Questions on a minibinder for a Uma2 family endonuclease

The surface this binder covers joins a loop and helix near the start of the target chain to a stretch of strand and its neighboring loops. The target is a Uma2 family endonuclease from Streptosporangiales, possibly a single domain of it, and the binder is a 63-residue minibinder that lays two helices against it. Nothing here is measured in a lab: structures and outcomes alike are computed predictions.

Target sequence: MVTTSRKTHGCPAPSPEPEVSATTGEVPPAPAGENELTTLRDVYDALVGRTKMRAEIIDGRLIVSPLGTFEHQDMATTLAVVLRPHAVARGWKAVAGLGICTDGTRDPYEPDVAVYPPDAPRWGAREVYASGLVMAGEVVSASSVGDDRDHKPGIYATARVPIYLLIDPVSEPARVTVFSEPKDGRYTISTSVDLGKEIHLPDPVDFLLDTAVFL

Starting binder: YLKHIKKKGREKLKKIIFEQIDKLEELQEKIIEEGPEEYYKDFSKVSKALNEVVIALLKIKKQ

This is the structural model for those sequences.
Amino acid sequence: MVTTSRKTHGCPAPSPEPEVSATTGEVPPAPAGENELTTLRDVYDALVGRTKMRAEIIDGRLIVSPLGTFEHQDMATTLAVVLRPHAVARGWKAVAGLGICTDGTRDPYEPDVAVYPPDAPRWGAREVYASGLVMAGEVVSASSVGDDRDHKPGIYATARVPIYLLIDPVSEPARVTVFSEPKDGRYTISTSVDLGKEIHLPDPVDFLLDTAVFL
Amino acid sequence: YLKHIKKKGREKLKKIIFEQIDKLEELQEKIIEEGPEEYYKDFSKVSKALNEVVIALLKIKKQ
């Protein structure tokens, strides 16, 4: 919600001038071909140019995931739907399947849901830098258990994403965990409830999530 | 030359990488057609093997 008009006291406001966008995205280089695979990102680019499967770079590892099950897609979609009215009221977006990248190495990954302000910094047409997120949400699947539980919290905390929400239908009992207060590459607060209970998403989101919606 | 041997090693690993990607596509098509229960385990094994080949490739410096 950025306005280019303003008024000075006692003077007519200057006419709005065209502004350079604060969210001007960097243009990615052309994808590497098969003969030039020298980085993990090169391999990632070759893979996503070849297939629609989800791929991520997590802690120096290329992770390829199958397409989500009906249950996983339903949970991820439900999370986006539940969050979106609250996000919009705050001037944010809540998007399922958004591409994001780390700020330093531009490692690509795809949270199931991302909440971010419209002016968050971008890489190209399809990726938002992780440091621009207000919140990331993941639904654990059998193919992603270790990364969602063990590796992604550190990635999001290093980017200082205020909230990481983990919906874990695979654990016994199934659980929902909210991670918050990122400091020094880790979240210092975590709160868990059994799936089906209410859990509070703290500031800046400040939203009571009824996880019974995922059942 | 060591440079020639490294280039042959890199080309072999690149071939394996693309073979693994093709295998993942085959498994993805079977998951779409038949459901995930029979194929999720195989998909995970191939995905892990792919990552190991990629790491091996990237350790061989390009000259």
């Amino acid at each position: 919600m950025v306005t280019t008009s303003r008024k000075t006291h006692g003077c007519p406001a200057p006419s709005p001038e065209p502004e350079v966008s604060a969210t001007t995205g960097e243009v990615p280089p052309a994808p590497a071909g098969e003969n030039e695979l020298t980085t993990l990102r090169d391999v990632y680019d070759a893979l996503v140019g070849r297939t629609k499967m989800r791929a991520e770079i997590i802690d120096g590892r290329l992770i390829v995931s199958p397409l989500g099950t009906f249950e996983h897609q339903d949970m991820a979609t439900t999370l986006a739907v539940v969050l979106r009215p609250h996000a919009v009221a705050r001037g944010w977006k809540a998007v399922a399947g958004l591409g994001i990248c780390t700020d330093g190495t531009r490692d690509p990954y795809e949270p199931d849901v991302a909440v971010y302000p419209p002016d968050a910094p971008r890489w190209g047409a399809r990726e938002v830098y992780a440091s621009g997120l207000v919140m990331a949400g993941e639904v654990v699947s059998a193919s992603s258990v270790g990364d969602d539980r063990d590796h992604k919290p550190g990635i999001y905390a290093t980017a200082r994403v205020p909230i990481y929400l983990l919906i874990d239908p695979v654990s016994e009992p199934a659980r929902v965990t909210v991670f918050s207060e990122p400091k020094d590459g880790r979240y210092t607060i975590s709160t868990s409830v059994d799936l089906g209970k209410e859990i509070h998403l703290p500031d800046p989101v400040d939203f009571l999530l009824d996880t019974a919606v995922f059942l | 030359y060591l440079k020639h041997i490294k280039k042959k090693g890199r080309e072999k690993l690149k071939k394996i990488i693309f073979e693994q990607i093709d295998k993942l596509e085959e498994l993805q098509e079977k998951i779409i057609e038949e459901g995930p229960e029979e194929y999720y385990k195989d998909f995970s094994k191939v995905s892990k093997a792919l990552n190991e080949v990629v790491i091996a490739l990237l350790k061989i410096k390009k000259q």

The binder's first helix runs from target Asn35 and Leu37, past target Leu47 and Arg50, to target Met53 and Leu67. Its second helix follows the target strand containing Leu62 and Val64. Each design is made from the template, meaning the best design so far, and compared with it. Residues belong to the binder unless marked as the target's.

1. Q: What is the expected binding outcome of leucine in place of Phe18, leucine in place of Val54 and valine in place of Leu57? A: Likely impaired relative to the template, which stays. In the first helix, Leu18 keeps target Glu34 but trades target Arg50 for target Leu37. In the second, Leu54 reaches beyond target Val43 to target Leu40 and Leu62, while the shorter Val57 loses target Leu37. The hydrogen bonds of Arg10 and Glu25 also disappear. The extra bulk at 54 may shift the helices, but the substitutions cannot be judged separately.

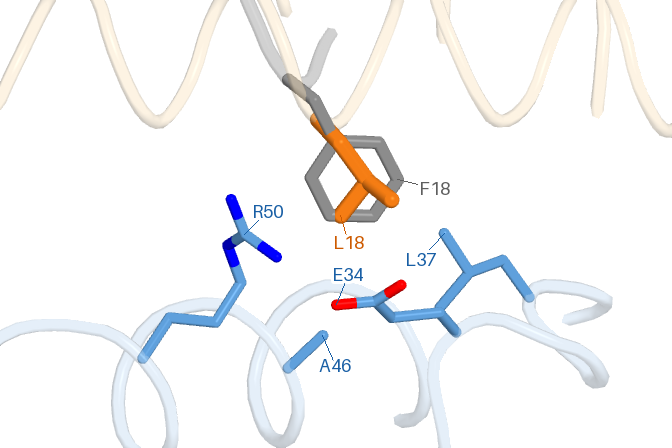
Leucine in place of Phe18 near target Glu34, Leu37, Ala46 and Arg50, with the old side chain gray, the new one orange and target residues blue. Here and below, any dashes link polar atoms that lie close in one sampled model; some don't hold up in repeat predictions, and the text doesn't count them.

2. Q: How does glutamate in place of Asp22 rate as a modification to binding? A: Neutral, most likely, so the template stands. Either acid forms a salt bridge from the first helix to target Arg50, whose long, flexible side chain can presumably accommodate both lengths.

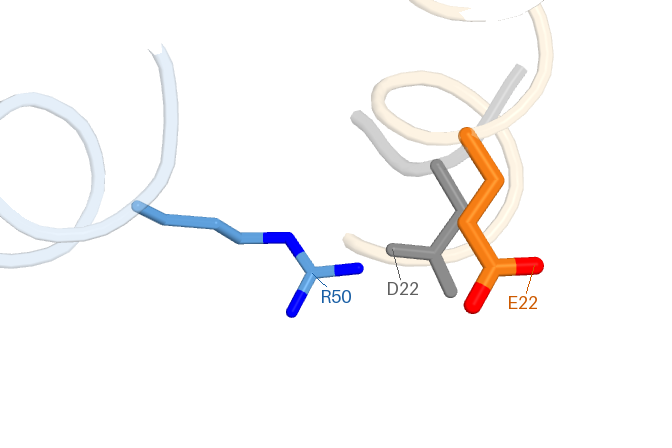
Glutamate in place of Asp22, beside target Arg50.

3. Q: Is the design with asparagine in place of Asp22, glutamate in place of Gln28 and methionine in place of Leu57 predicted to bind more strongly? A: No, it appears comparable and is not adopted. Neutral Asn22 turns the salt bridge to target Arg50 into a hydrogen bond, while Glu25 picks up a salt bridge to that arginine, perhaps compensating. Glu28 keeps the hydrogen bond to the backbone of target Leu67 and adds contact with target Met53 and Pro66. Met57 covers target Leu37 as leucine does.

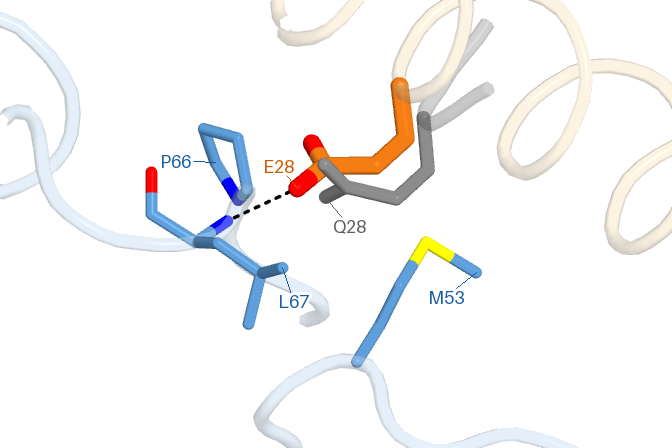
Glutamate in place of Gln28, with target Met53, Pro66 and Leu67.

4. Q: Does leucine in place of Tyr40 give a stronger binder, a weaker binder or no change? A: No change is predicted, and tyrosine stays. Its ring, on the second helix, rests against target Pro66 and Ala142, whereas leucine only grazes these and target Ser143. This edge of the interface seems to contribute little.

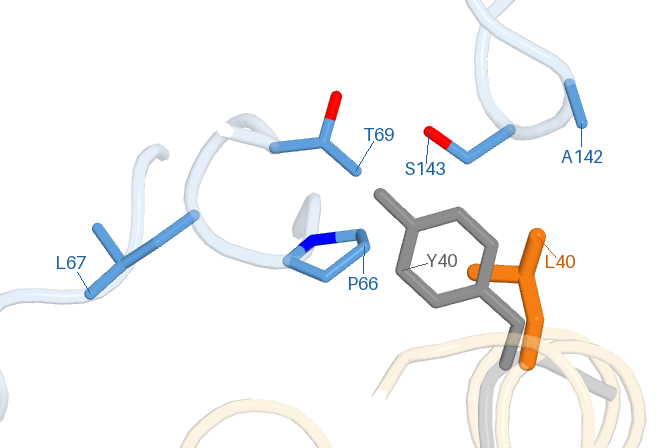
Leucine in place of Tyr40, with target Pro66, Leu67, Thr69, Ala142 and Ser143.

5. Q: What do alanine in place of Lys14, methionine in place of Phe18 and alanine in place of Asn51 do to affinity? A: They leave predicted affinity about the same, and the template is kept. The alanines give up hydrogen bonds to the target backbone, from Lys14 to target Asn35 and from Asn51 to target Leu62. Met18 still lies against target Arg50 but leaves target Glu34. Neither hydrogen bond appears essential in this combination.

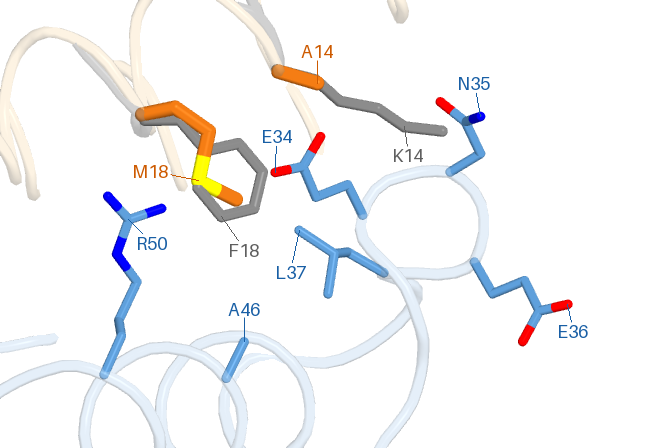
Methionine in place of Phe18 and alanine in place of Lys14, with target Glu34 through Leu37, Ala46 and Arg50.

6. Q: What binding outcome is expected from leucine in place of Ile21, arginine in place of Leu24 and tyrosine in place of Phe43? A: Likely greatly impaired, so the template remains. In the template, Ile21 meets target Leu47, and Leu24 and Phe43 converge from opposite helices on target Met53 and Val64. The new design cannot be placed reliably on the target, so its contacts are unknown. Burying a charge and a hydroxyl in this hydrophobic cluster is a plausible cause.

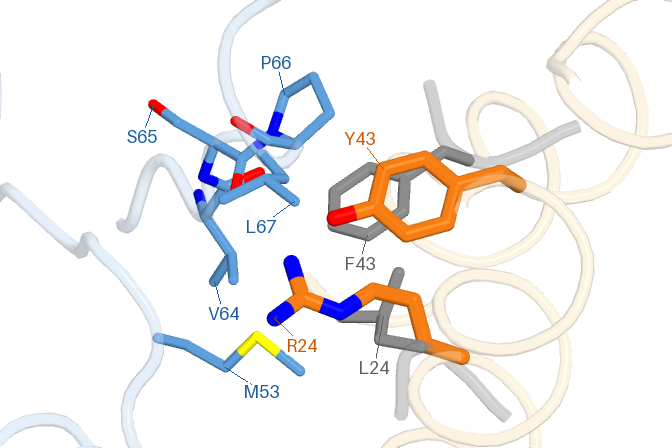
Tyrosine in place of Phe43 and arginine in place of Leu24, with target Met53 and Val64 through Leu67.

7. Q: How do tryptophan in place of Phe18, glutamine in place of Leu24 and histidine in place of Phe43 rate for binding? A: Harmful, most likely, and they are dropped. Trp18 keeps target Arg50 and exchanges target Glu34 for target Ala46 and Leu47. Gln24 still touches target Met53 and Val64, but brings a polar amide to them. His43 loses both, retaining only target Ser65 and Pro66, and Ser47 loses its hydrogen bond to the backbone of target Val64. A more polar cluster may be the problem, though the tryptophan could contribute.

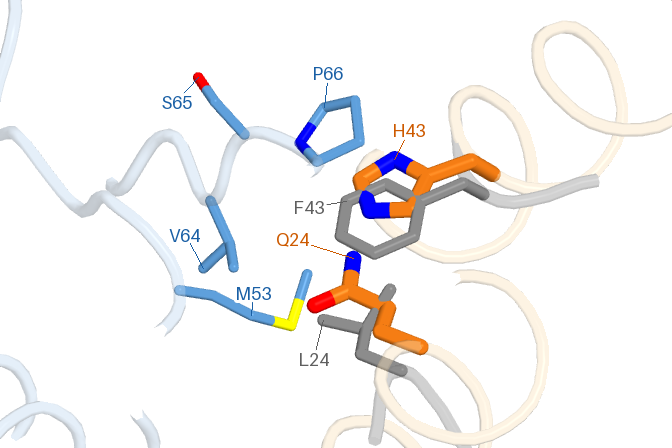
Histidine in place of Phe43 and glutamine in place of Leu24, with target Met53, Val64, Ser65 and Pro66.

8. Q: Are tyrosine in place of Ile21, isoleucine in place of Gln28 and aspartate in place of Asn51 predicted to strengthen binding? A: No, the design appears to bind far more weakly, and the template holds. No trustworthy bound arrangement emerges, so any explanation is inference. Tyrosine may be too large for the space beside target Leu47. Isoleucine's side chain cannot hydrogen bond to target Leu67, and aspartate puts a charge near the backbone of target Leu62.

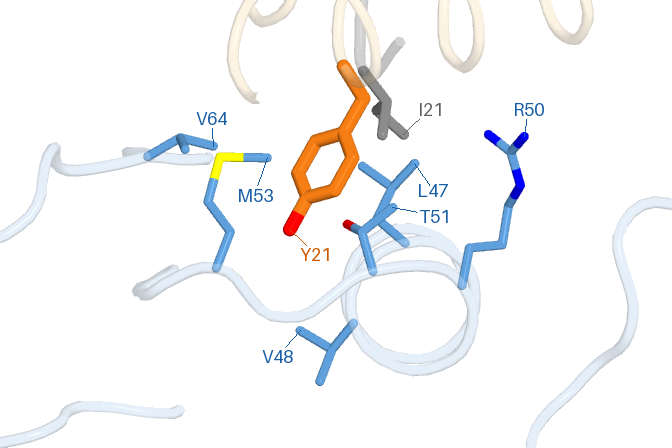
Tyrosine in place of Ile21, with target Leu47, Val48, Arg50, Thr51, Met53 and Val64.

9. Q: Is the design with arginine in place of Lys14 a stronger binder, a weaker one or unchanged? A: Unchanged, by prediction, so lysine stays. Lysine hydrogen bonds to the backbone of target Asn35, while arginine bonds to that residue and to the backbone of target Glu34. Polar contacts on this loop probably compete with water, leaving little net gain.

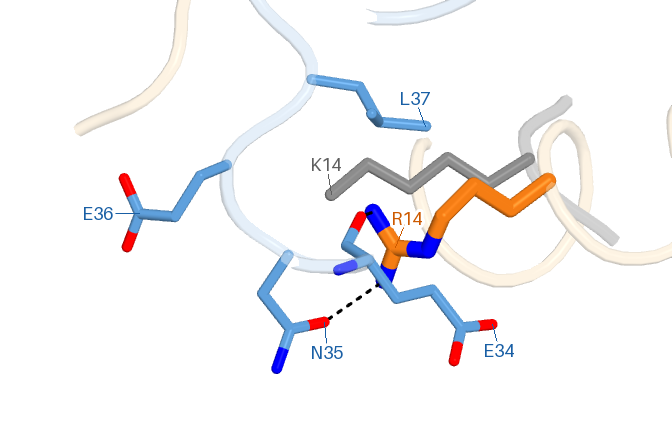
Arginine in place of Lys14, with target Glu34 through Leu37.

10. Q: What do glutamate in place of Ile32, valine in place of Leu58 and arginine in place of Lys62 do to affinity? A: They raise predicted affinity, and this design becomes the template. Val58, late in the second helix, keeps target Thr38 and Thr39 but releases target Leu40. Ile55 takes up that contact, and Val54 gains target Leu62. Glu32 only brushes target Leu67, where isoleucine has no lasting contact, and Arg62 in the tail sits as loosely by target Thr38 as lysine. The smaller valine may let the helix settle closer, but no substitution is tested alone.

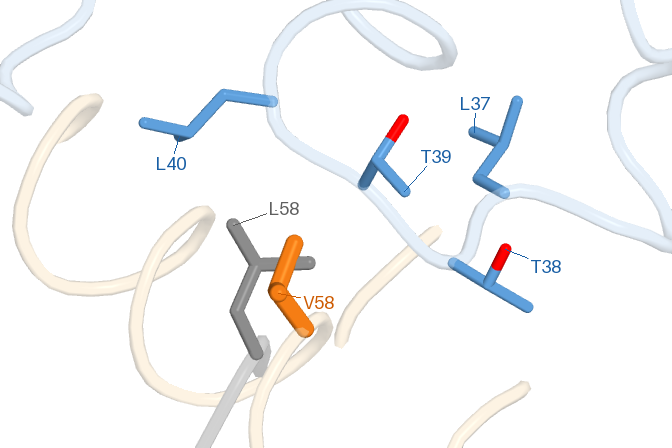
Valine in place of Leu58, with target Leu37 through Leu40.

11. Q: What is the expected binding outcome of arginine in place of Lys14, aspartate in place of Glu25 and isoleucine in place of Lys61? A: Likely impaired, leaving the template as it is. Arg14 moves its hydrogen bonding from target Glu34 and Asn35 to the backbone of target Leu37, which Arg10 releases. The shorter Asp25 still bonds to target Thr51 but loses target Met53. Ile61 touches target Thr38, where lysine makes no stable contact, while Ile55 leaves target Leu40. This design alone cannot show which change matters.

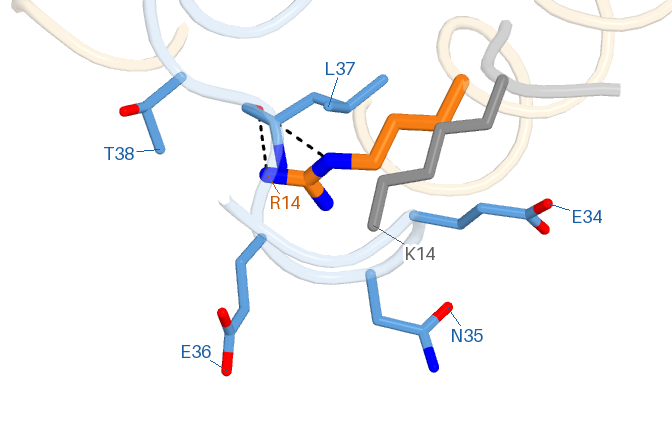
Arginine in place of Lys14, with target Glu34 through Thr38.

12. Q: How does arginine in place of Lys14, alone on this template, rate for binding? A: Neutral, most likely, and it is not kept. Arg14 bonds to the backbone of target Asn35 and Leu37, and Arg10 again loses its bond to the latter. One arginine seems simply to stand in for the other.

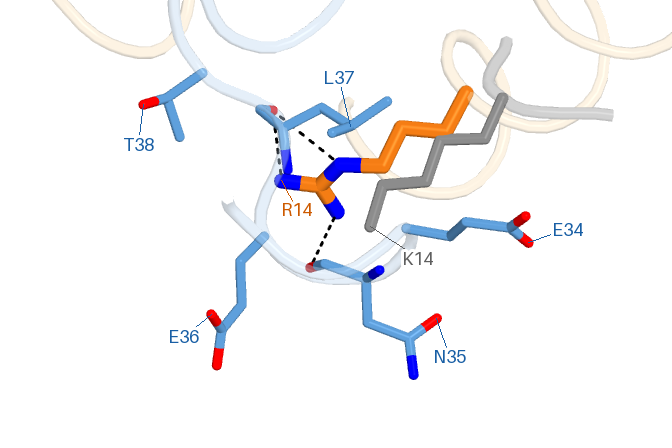
Arginine in place of Lys14, beside the target loop from Glu34 to Thr38.

13. Q: Is the design with only isoleucine in place of Lys61 predicted to bind more strongly? A: No, it appears to bind more weakly, so lysine stays. Isoleucine gains target Thr38, but Arg10 loses target Leu37, Lys14 loses its packing against target Asn35, and Ile55 loses target Leu40. A hydrophobic residue in the tail may pull this end of the binder out of position. It could also account for the result of design 11.

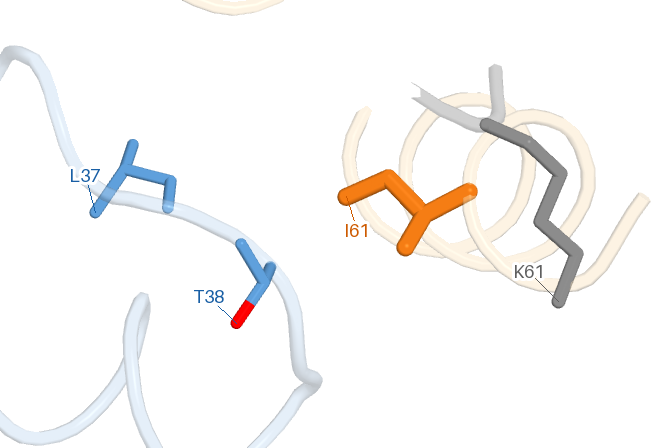
Isoleucine in place of Lys61, with target Leu37 and Thr38.

14. Q: Does alanine in place of Val54 give a stronger binder, a weaker binder or no change? A: A stronger binder is predicted, and it becomes the template. Alanine keeps target Val43 and gives up target Leu62. Leu50 now reaches target Leu62, and Ile17 reaches target Val43. Removing bulk probably lets the helices seat better on this hydrophobic patch, consistent with the poorer showing of design 1, which has leucine here.

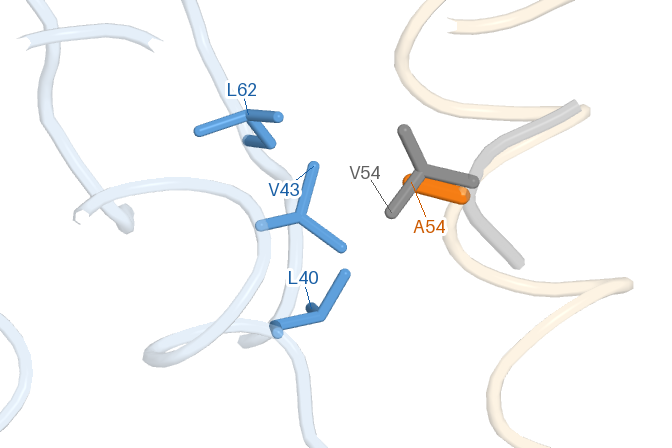
Alanine in place of Val54, with target Leu40, Val43 and Leu62.

15. Q: What do arginine in place of Lys14, alanine in place of Phe18 and isoleucine in place of Ser47 do to affinity? A: They lower predicted affinity and are set aside. Arg14 again takes over target Leu37 from Arg10. Phe18 spans target Glu34, Leu37, Ala46 and Arg50, a surface alanine hardly reaches. Ile47 leans on target Val64 but lacks serine's hydroxyl for bonding to its backbone, and Leu24 loses that valine. Since Arg14 alone looks neutral on earlier templates, the other substitutions are the likelier causes.

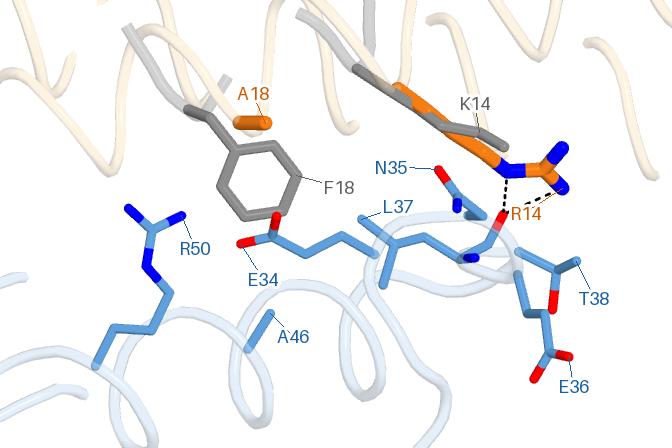
Arginine in place of Lys14 and alanine in place of Phe18, with target Glu34 through Thr38, Ala46 and Arg50.

16. Q: What binding outcome is expected from asparagine in place of Gln28, threonine in place of Ser44 and valine in place of Asn51? A: Likely greatly impaired, and the template stands. Asn28 keeps the bond to target Leu67 but falls short of target Met53. Neither residue at 44 holds a target contact. Val51 touches target Leu62 but loses the backbone bond there and the contact with target Arg61. Both Leu24 and Ser47 let go of target Val64. Because design 5 tolerates alanine at 51, that position's lost bond seems an insufficient explanation, and branched valine may instead push the helix off the strand.

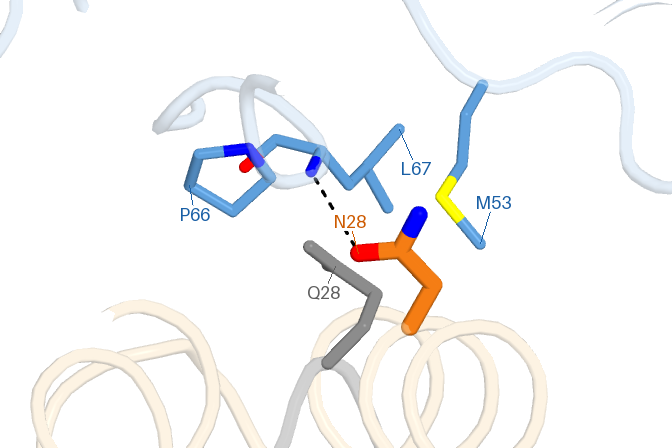
Asparagine in place of Gln28, with target Met53, Pro66 and Leu67.

The best design overall is design 14, which carries Glu32, Ala54, Val58 and Arg62. It is predicted to bind far better than the starting binder, with a confidently modelled interface in which Arg62 forms a salt bridge with target Glu36.

Final binder: YLKHIKKKGREKLKKIIFEQIDKLEELQEKIEEEGPEEYYKDFSKVSKALNEVAIALVKIKRQ

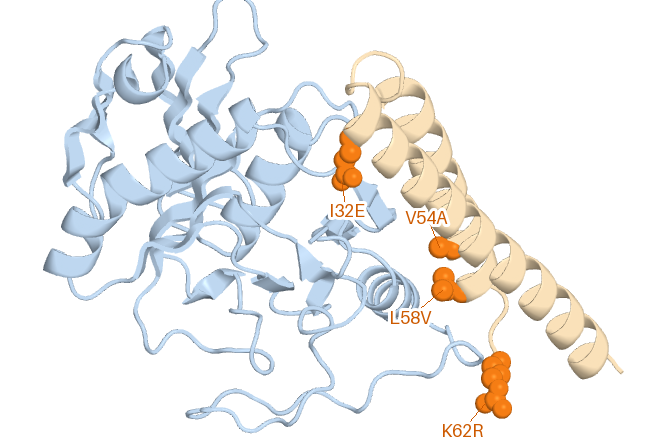
The whole final complex, with the target pale blue, the binder pale orange and the side chains that differ from the start as orange spheres.

What does this target want from a binder? The predictions favor a hydrophobic center, with Ile21 against target Leu47, Leu24 and Phe43 over target Met53 and Val64, and a sizeable nonpolar side chain such as Phe18 beside target Arg50. They also favor a small hydrogen-bonding Ser47 at the backbone of target Val64, whose bond is lost only in designs that fare worse, and retain Gln28 and Asn51 along the target backbone. These preferences come from combined substitutions and are tentative. The clearest single preference is for small alanine at 54, facing target Val43, with the compact Val58 nearby arriving as part of a favorable set. Positions 14, 22 and 40 tolerate change. The predictions argue against polar or charged groups in the hydrophobic center, bulk at 21 or 54, branched side chains at 47 or 51, and isoleucine at 61.